Researcher: Which surface does this nanobody cover? Its target is a T9SS type A sorting domain-containing protein from Bacteroidota.

Target: MKRLLLIVFIALFSTVSEAQTRPLPLTGAQSSIVRFYPNPATSVINFDFQKDYEKGYSIQIFNAILGRKMYEQANMPERMNVNLSEFSRGIYIYQLRDKSGRMVESGKFQVAK

Starting binder: QVQLQESGGGLVQPGGSLRLSCAASGFTSSTIIMNWVRQAPGEGREWVSSIDWDDGWTYYADSVKGRFTIARDNVKNTLYLLMDSLKSDDTAVYYCARREFSTTGNLIADISWGQGTQVTVSS

Computed backbone of the complex, before any changes:
């Protein structure tokens, strides 16, 4: 139940939201745009669009400890496999952007080697 | 505005223990990784340990595994580093650092640093 109490106060000041709103209450209440697996990952991680795929999405993946961009793919395919051979053990953040360059989703995964 | 303040450094004998603290404040719409990083005299910064603030997953550099423990207190918004079995090689300024990834907008990663606290392990 992450930061839920703080979120309640912020929701009173929220502007009109056209994006994913995390004003902010529940795990699992919102669908993610991509499904990623496995988590933890060892050698590969997959990103599959769940619905409403269209061309123009891009993804960036960062080592969350170092803040270093480890992977970038413009014009994502509907199903994408990422090789993790250059990824050390740790926590990683992906950021998904639509064709206008706007971040529409982020998520976390672990690399366990 | 992120503010980070370390405390708990000092002079200790080899084999001794110290607990470092870092008072932190958080943003609610971001993924937060809290870090300990150290810098010995004349050296670059060396990553020591990290914790995922929300999930509690911990990570350690090989040089400190089994001796150091990172922990957090979500109620007090305080990060800790418990250091046991200290060696002269652990002498350094220890920094608390907060790395933040936005879950919305066009922000990428941000990092904020504390002022540092000196740990000296005397031979």
């Amino acid at each position: 139940m992450k930061r839920l109490l703080l979120i309640v106060f912020i929701a009173l000041f929220s502007t009109v939201s056209e994006a994913q709103t995390r004003p902010l209450p529940l795990t699992g209440a919102q669908s993610s745009i991509v499904r990623f697996y496995p988590n933890p990952a060892t050698s590969v991680i997959n990103f599959d669009f769940q619905k409403d795929y269209e061309k123009g999405y891009s993804i960036q993946i960062f080592n969350a400890i170092l803040g270093r961009k480890m992977y970038e793919q413009a014009n994502m395919p509907e199903r994408m496999n990422v090789n993790l051979s250059e990824f050390s053990r740790g926590i990683y953040i992906y950021q998904l952007r639509d064709k206008s360059g706007r971040m529409v989703e982020s998520g976390k995964f672990q690399v366990a080697k | 505005q992120v503010q980070l303040q370390e405390s708990g450094g000092g002079l200790v004998q080899p084999g001794g223990s110290l607990r470092l603290s870092c008072a932190a404040s958080g943003f609610t719409s971001s993924t937060i990784i809290m870090n300990w990083v150290r810098q010995a005299p004349g050296e670059g910064r060396e990553w020591v340990s990290s914790i995922d603030w929300d999930d509690g997953w911990t990570y350690y550099a090989d040089s400190v595994k089994g001796r150091f423990t990172i922990a957090r207190d979500n109620v007090k918004n305080t990060l800790y580093l418990l250091m046991d079995s200290l060696k002269s090689d652990d002498t350094a300024v220890y920094y608390c650092a907060r790395r933040e990834f936005s879950t919305t907008g066009n922000l990428i990663a941000d990092i904020s640093w504390g002022q540092g606290t000196q740990v000296t392990v005397s031979s």

Modeller: It covers several strands and an adjoining loop. Target F62, I91 and I93 form a hydrophobic patch beside the A64 to G67 loop, with the target's R97, K108 and Q110 offering polar contacts. All the structures and outcomes here are computed predictions, untested by experiment.

Researcher: Each trial alters the best binder so far, the working design. The first is T103→Q in CDR3, where threonine grazes target M103 and S106. How does it change affinity?

Modeller: It is predicted to lower it. Glutamine finds no lasting partner, and the binder shifts. Its R99 gains a hydrogen bond to the target's A64 backbone, but its T31, Y59 and F101 lose packing on target I93, I65 and F62, respectively. Those losses may explain the decline.

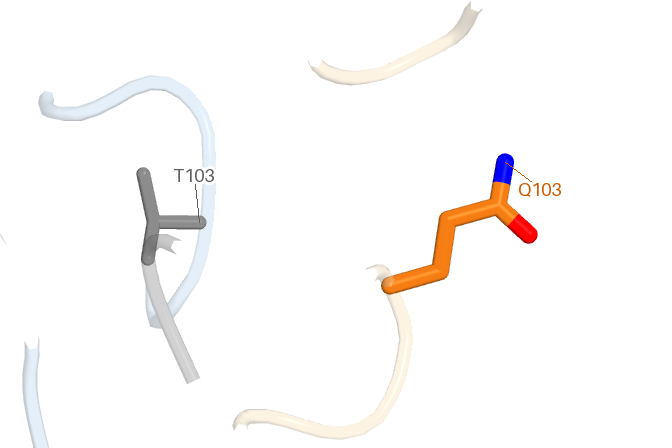
T103→Q with the old binder overlaid on the new pose, old side chain gray and new orange; target residues, blue in close-ups, are too distant to appear here. Only one of the repeated predictions is pictured each time, with dashes for its possible hydrogen bonds; only those that persist from model to model count as bonds in the text.

Researcher: Binder D54, in CDR2, has no consistent target contact, and T103 only its light ones. Is D54→G + T103→G harmful or helpful to the complex?

Modeller: Harmful, by prediction, and the variant cannot be placed reliably. Glycines may make the loops too flexible, though neither substitution can be blamed individually.

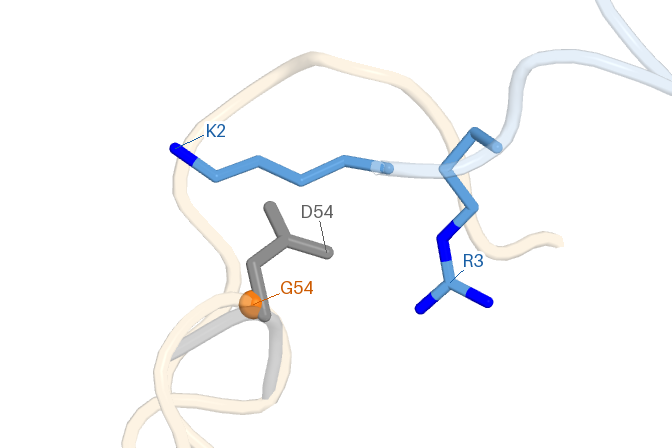
D54→G, overlaid on the earlier pose, with target K2 and R3.

Researcher: Binder I33, in CDR1, rests against target A64 and I91, and I108, in CDR3, against target F62. Does I33→M + I108→F favour or disfavour binding?

Modeller: It strongly disfavours predicted binding. No dependable pose emerges. A longer chain and a bulky ring might crowd these hydrophobic contacts, but their effects are not separated.

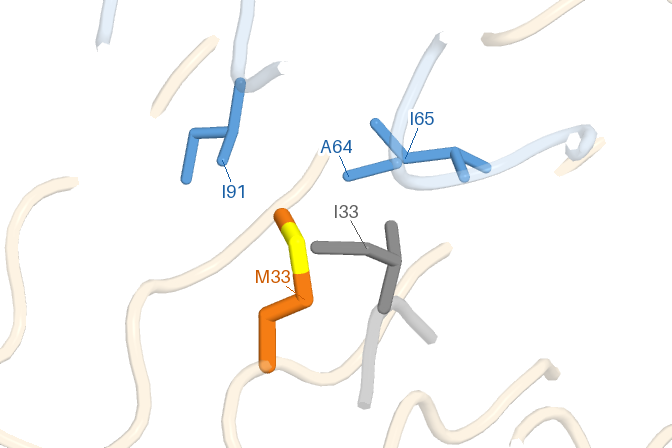
I33→M with target A64, I65 and I91.

Researcher: In CDR3, R99 hydrogen-bonds to the backbone of target I65 and L66 and lies against L66 and G67. Is the R99→V variant a stronger binder than the working design?

Modeller: No, it is predicted to be weaker, and its placement is uncertain. Valine's short side chain cannot donate hydrogen bonds, so it probably gives up the hold on that target loop.

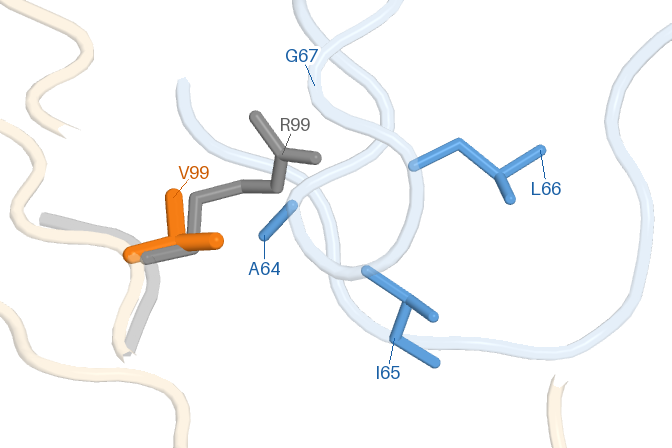
R99→V, overlaid on the earlier pose, with target A64, I65, L66 and G67.

Researcher: Binder S50, in CDR2, sits against target I65. What does S50→I do to affinity?

Modeller: It lowers the expected affinity. There is no trustworthy pose to inspect, but binder W47 and Y59 already flank target I65, perhaps leaving room for only a small residue.

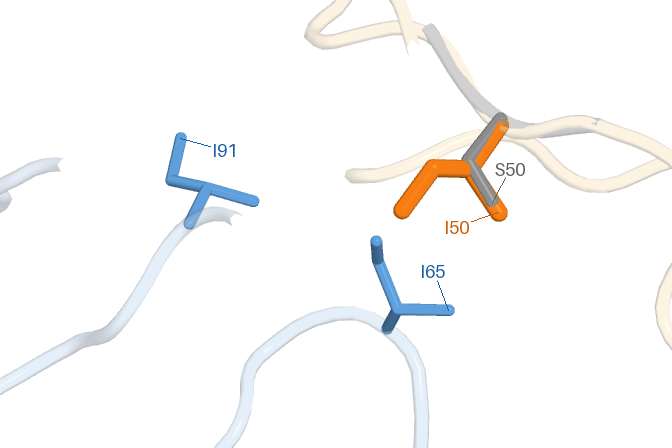
S50→I, overlaid on the earlier pose, with target I65 and I91.

Researcher: Nearby, binder D52 touches target I91 and forms a salt bridge with target K108. Does D52→Q help or harm the complex?

Modeller: It harms the modelled complex greatly, leaving no convincing arrangement. Glutamine is longer and neutral, so losing the charge pairing with lysine is a likely cause.

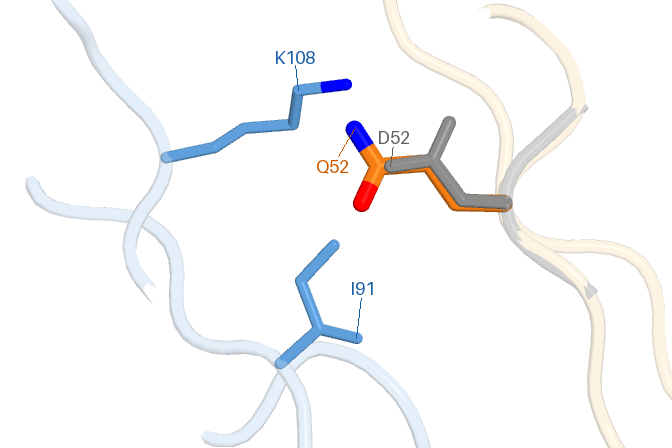
D52→Q, overlaid on the earlier pose, with target I91 and K108.

Researcher: In CDR1, T31 leans on target I93. Comment on whether T31→I favours binding.

Modeller: It favours predicted binding and enters the working design. Isoleucine keeps target I93 and adds target K108, which binder D52 also packs against after a shift in pose. A larger, wholly nonpolar side chain plausibly suits both the target isoleucine and the lysine's hydrocarbon stem.

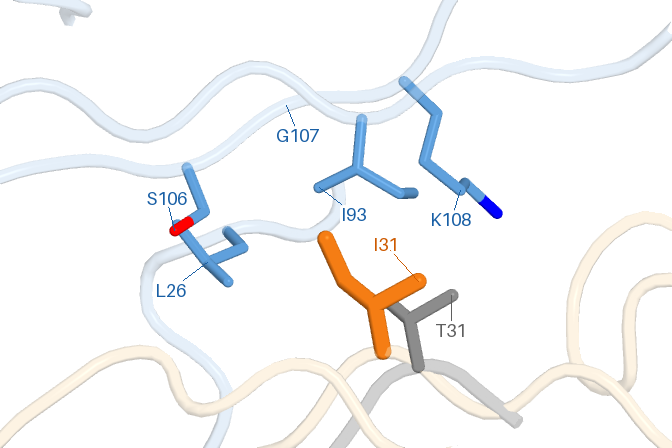
T31→I with target L26, I93, S106, G107 and K108.

Researcher: Binder D54 now brushes target K108. Does D54→M make a stronger binder?

Modeller: No, the prediction is about equivalent, so D54 stays. The pose shifts, and methionine only skims target L24, P25 and K108. Neither side chain seems engaged enough to matter much.

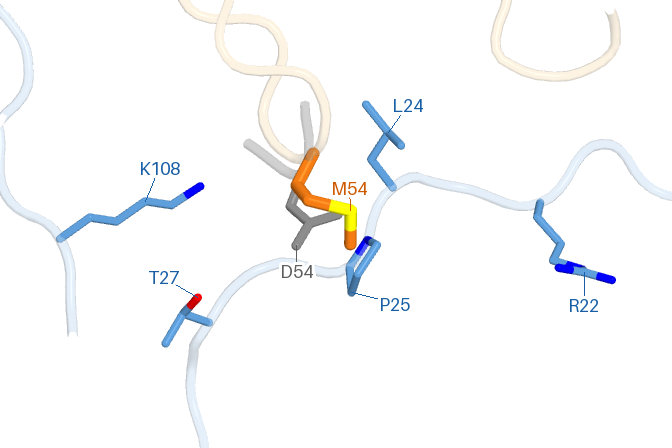
D54→M with target R22, L24, P25, T27 and K108.

Researcher: In CDR2, W57 lies against target Q110. How does W57→F change affinity?

Modeller: The computed affinity falls. The binder shifts, phenylalanine meets target Q20 instead, and binder Y59 loses its hydrogen bond to target Q110. The larger ring may help keep this edge of the interface aligned.

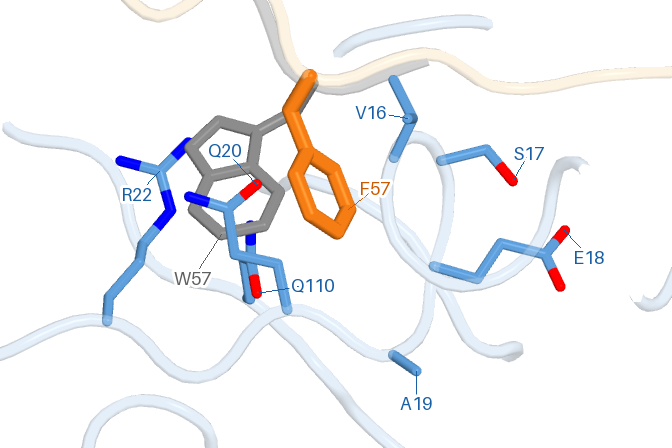
W57→F, old binder overlaid on the new pose, with target residues including Q20, R22 and Q110.

Researcher: Is I33→L harmful or helpful, given that the binder's isoleucine contacts target A64 and I91?

Modeller: Very harmful, according to the prediction. The binder adopts a different pose, with leucine against target K108. These side chains share size and hydrophobicity, so the fit probably depends on isoleucine's branching close to the backbone.

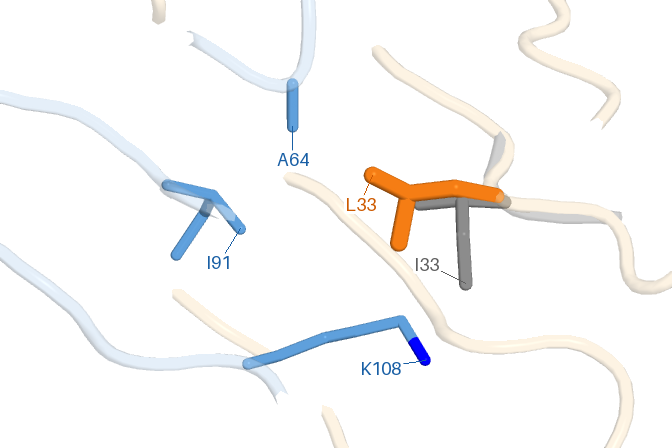
I33→L, old binder overlaid on the new pose, with target A64, I91 and K108.

Researcher: Binder S29, in CDR1, has no regular partner on the target. Does S29→F favour or disfavour binding?

Modeller: It is expected to disfavour binding severely, and no reliable pose is found. The contacts do not explain this result.

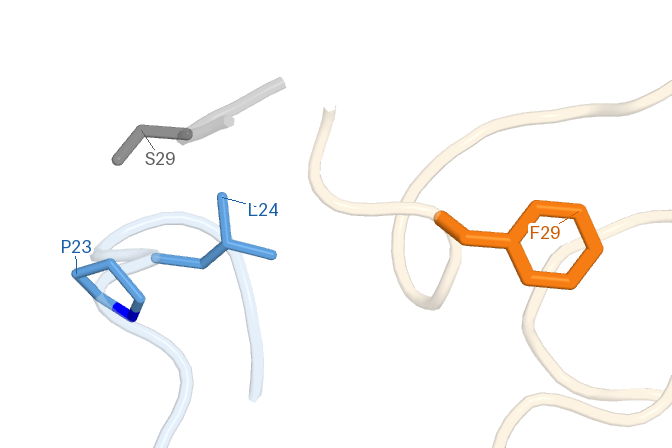
S29→F, overlaid on the earlier pose, with target P23 and L24.

Researcher: In CDR3, F101 nestles against target F62, A64 and I93. Is the F101→L variant stronger than the working design?

Modeller: No, it is modelled as far weaker. Leucine keeps target I93 but trades F62 and A64 for S106 and G107. Although the shifted pose adds hydrogen bonds elsewhere, binder I31 leaves target I93, and binder R99 loses its bond to target L66 and its packing on G67. Spanning this patch seems to need a broad aromatic ring.

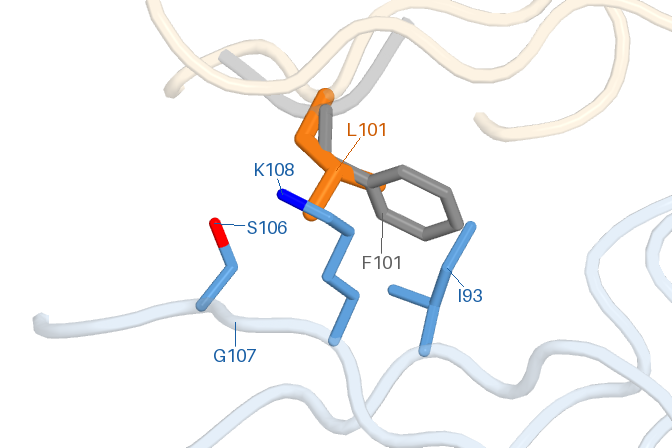
F101→L, old binder overlaid on the new pose, with target I93, S106, G107 and K108.

Researcher: Starting from the same phenylalanine contacts, how does F101→W change affinity?

Modeller: It raises predicted affinity and is carried forward. Tryptophan retains target F62, A64 and I93, reaches G67 and hydrogen-bonds to the A64 backbone. As the pose adjusts, binder S102 and T103 settle against target M103 and S106, respectively. The likely advantage is a wider ring with an NH donor, which phenylalanine lacks.

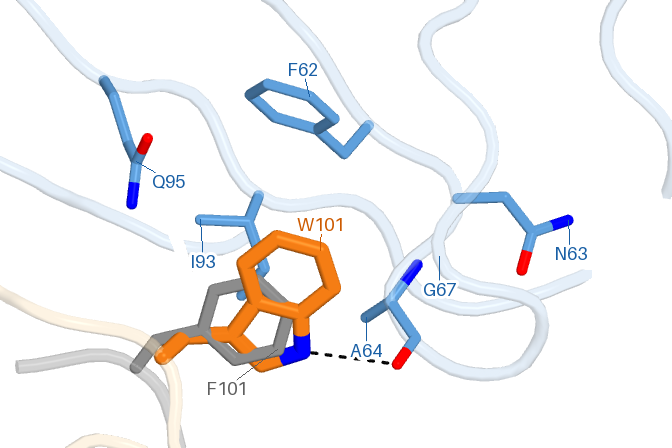
F101→W, old binder overlaid on the new pose, with target residues including F62, A64, G67 and I93.

Researcher: In CDR2, D55 forms a salt bridge with target K108, while G105 in CDR3 grazes target R97 and M103. Does D55→V + G105→H help or harm?

Modeller: It harms the predicted complex. Valine only brushes target K108, and histidine target M103. Binder W57 gains target I91 in the shifted pose, but binder S102 and T103 lose contacts. Either the missing salt bridge or a disturbed CDR3 could be responsible.

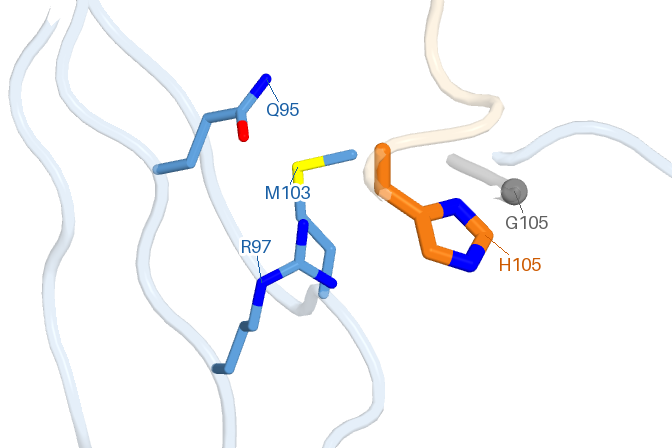
G105→H, old binder overlaid on the new pose, with target Q95, R97 and M103.

Researcher: Binder I108 touches target F62, and its backbone now hydrogen-bonds to target Q95. Comment on whether I108→L favours binding.

Modeller: It heavily disfavours modelled binding. The binder sits differently, with leucine on target G67 in place of both contacts. Hydrophobicity alone appears insufficient; shape or backbone preference may matter too.

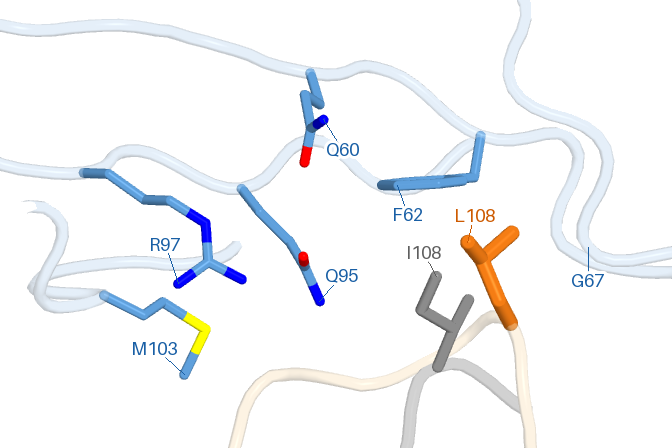
I108→L with target residues including F62, G67 and Q95.

Researcher: Binder I33 meets target A64 and I91, while W101 covers target F62, A64, G67 and I93. Does I33→M + W101→F give a stronger binder?

Modeller: No, a far weaker one, by prediction. Methionine keeps the same partners, but phenylalanine loses target G67 and the hydrogen bond to A64. The pose shifts, and binder I31, S102 and T103 each lose some packing. Undoing the tryptophan probably accounts for part of the drop, and a poorer methionine fit may add to it.

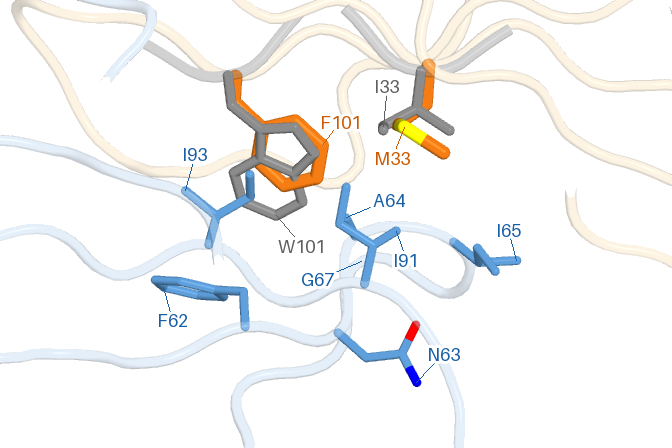
I33→M + W101→F with target residues including F62, A64, G67, I91 and I93.

Researcher: What does I108→P do to affinity, at the binder position contacting target F62 and Q95?

Modeller: It raises the computed affinity and joins the working design. Proline preserves both the packing and the backbone hydrogen bond. Binder N106 gains a backbone hydrogen bond to target R97, while binder T103 loses its packing on target S106. Proline restricts the backbone, so it may hold CDR3 in a suitable shape that the more flexible leucine does not.

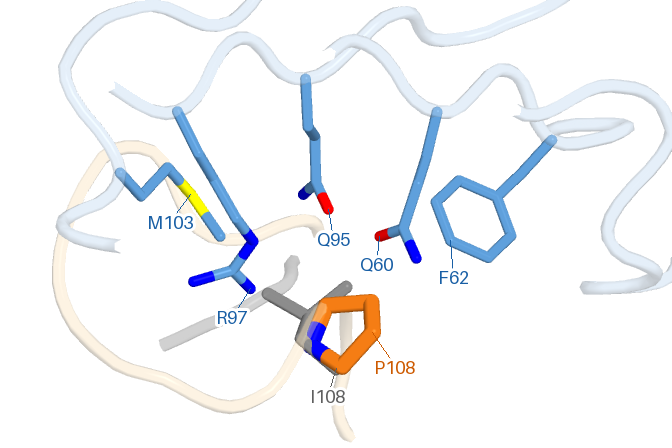
I108→P with target Q60, F62, Q95, R97 and M103.

Researcher: Neither S30 in CDR1 nor T58 in CDR2 keeps contact with the target. Is S30→G + T58→I harmful or helpful?

Modeller: Helpful in the prediction, so both are kept. Neither new residue engages the target steadily, but the pose shifts: binder W57 gains target F109, binder Y59 gains target R89, and binder D52 leaves target I91. The benefit looks indirect and cannot be assigned to either substitution.

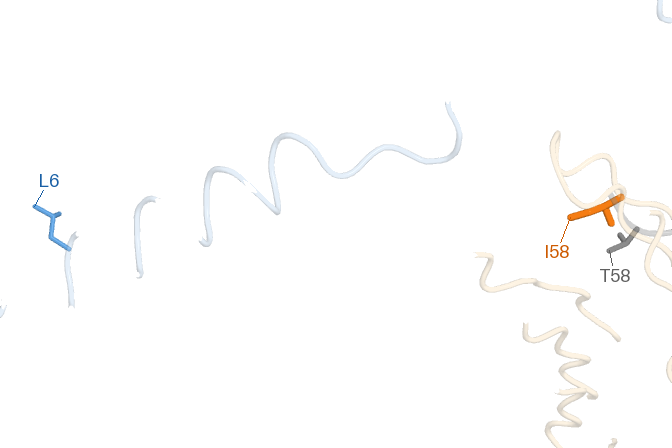
T58→I with target L6.

Researcher: Which design ranks best overall?

Modeller: The one carrying S30→G + T31→I + T58→I + F101→W + I108→P. It is predicted to bind far better than the start, with a confidently modelled interface.

Its sequence: QVQLQESGGGLVQPGGSLRLSCAASGFTSGIIIMNWVRQAPGEGREWVSSIDWDDGWIYYADSVKGRFTIARDNVKNTLYLLMDSLKSDDTAVYYCARREWSTTGNLPADISWGQGTQVTVSS

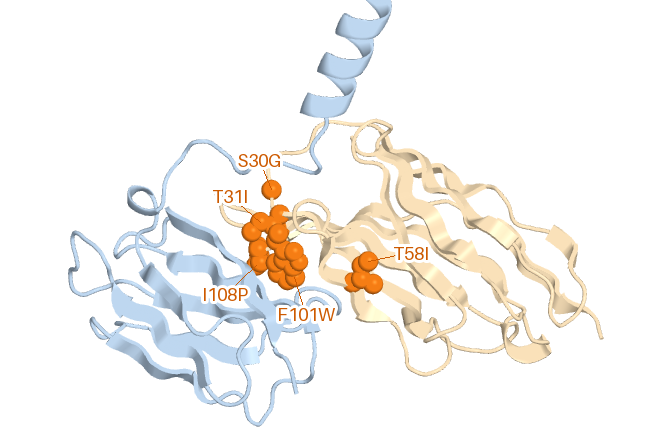
The whole final complex, target pale blue and binder pale orange, with side chains that differ from the start as orange spheres.

Researcher: What does this target want from a binder?

Modeller: The predictions favour closely fitted cover for its hydrophobic patch: binder I31 on target I93, binder I33 on target A64 and I91, and binder P108 on target F62. At binder position 101 they favour tryptophan, which spans the patch and bonds to the target backbone.

Around that centre, they favour acidic binder D52 and D55 beside target K108, with clearer evidence for D52, and binder R99 donating hydrogen bonds to the target loop. The binder's aromatic W57 and Y59 cover the region around target Q110, while its W47 and small S50 meet target I65.

They argue against bulk at binder positions 29 and 50, removing the charged side chains at 52 or 99, shrinking the rings at 57 or 101, and glutamine at 103. Even leucine for isoleucine fares badly at 33 and 108, suggesting that this surface selects for shape as well as hydrophobicity.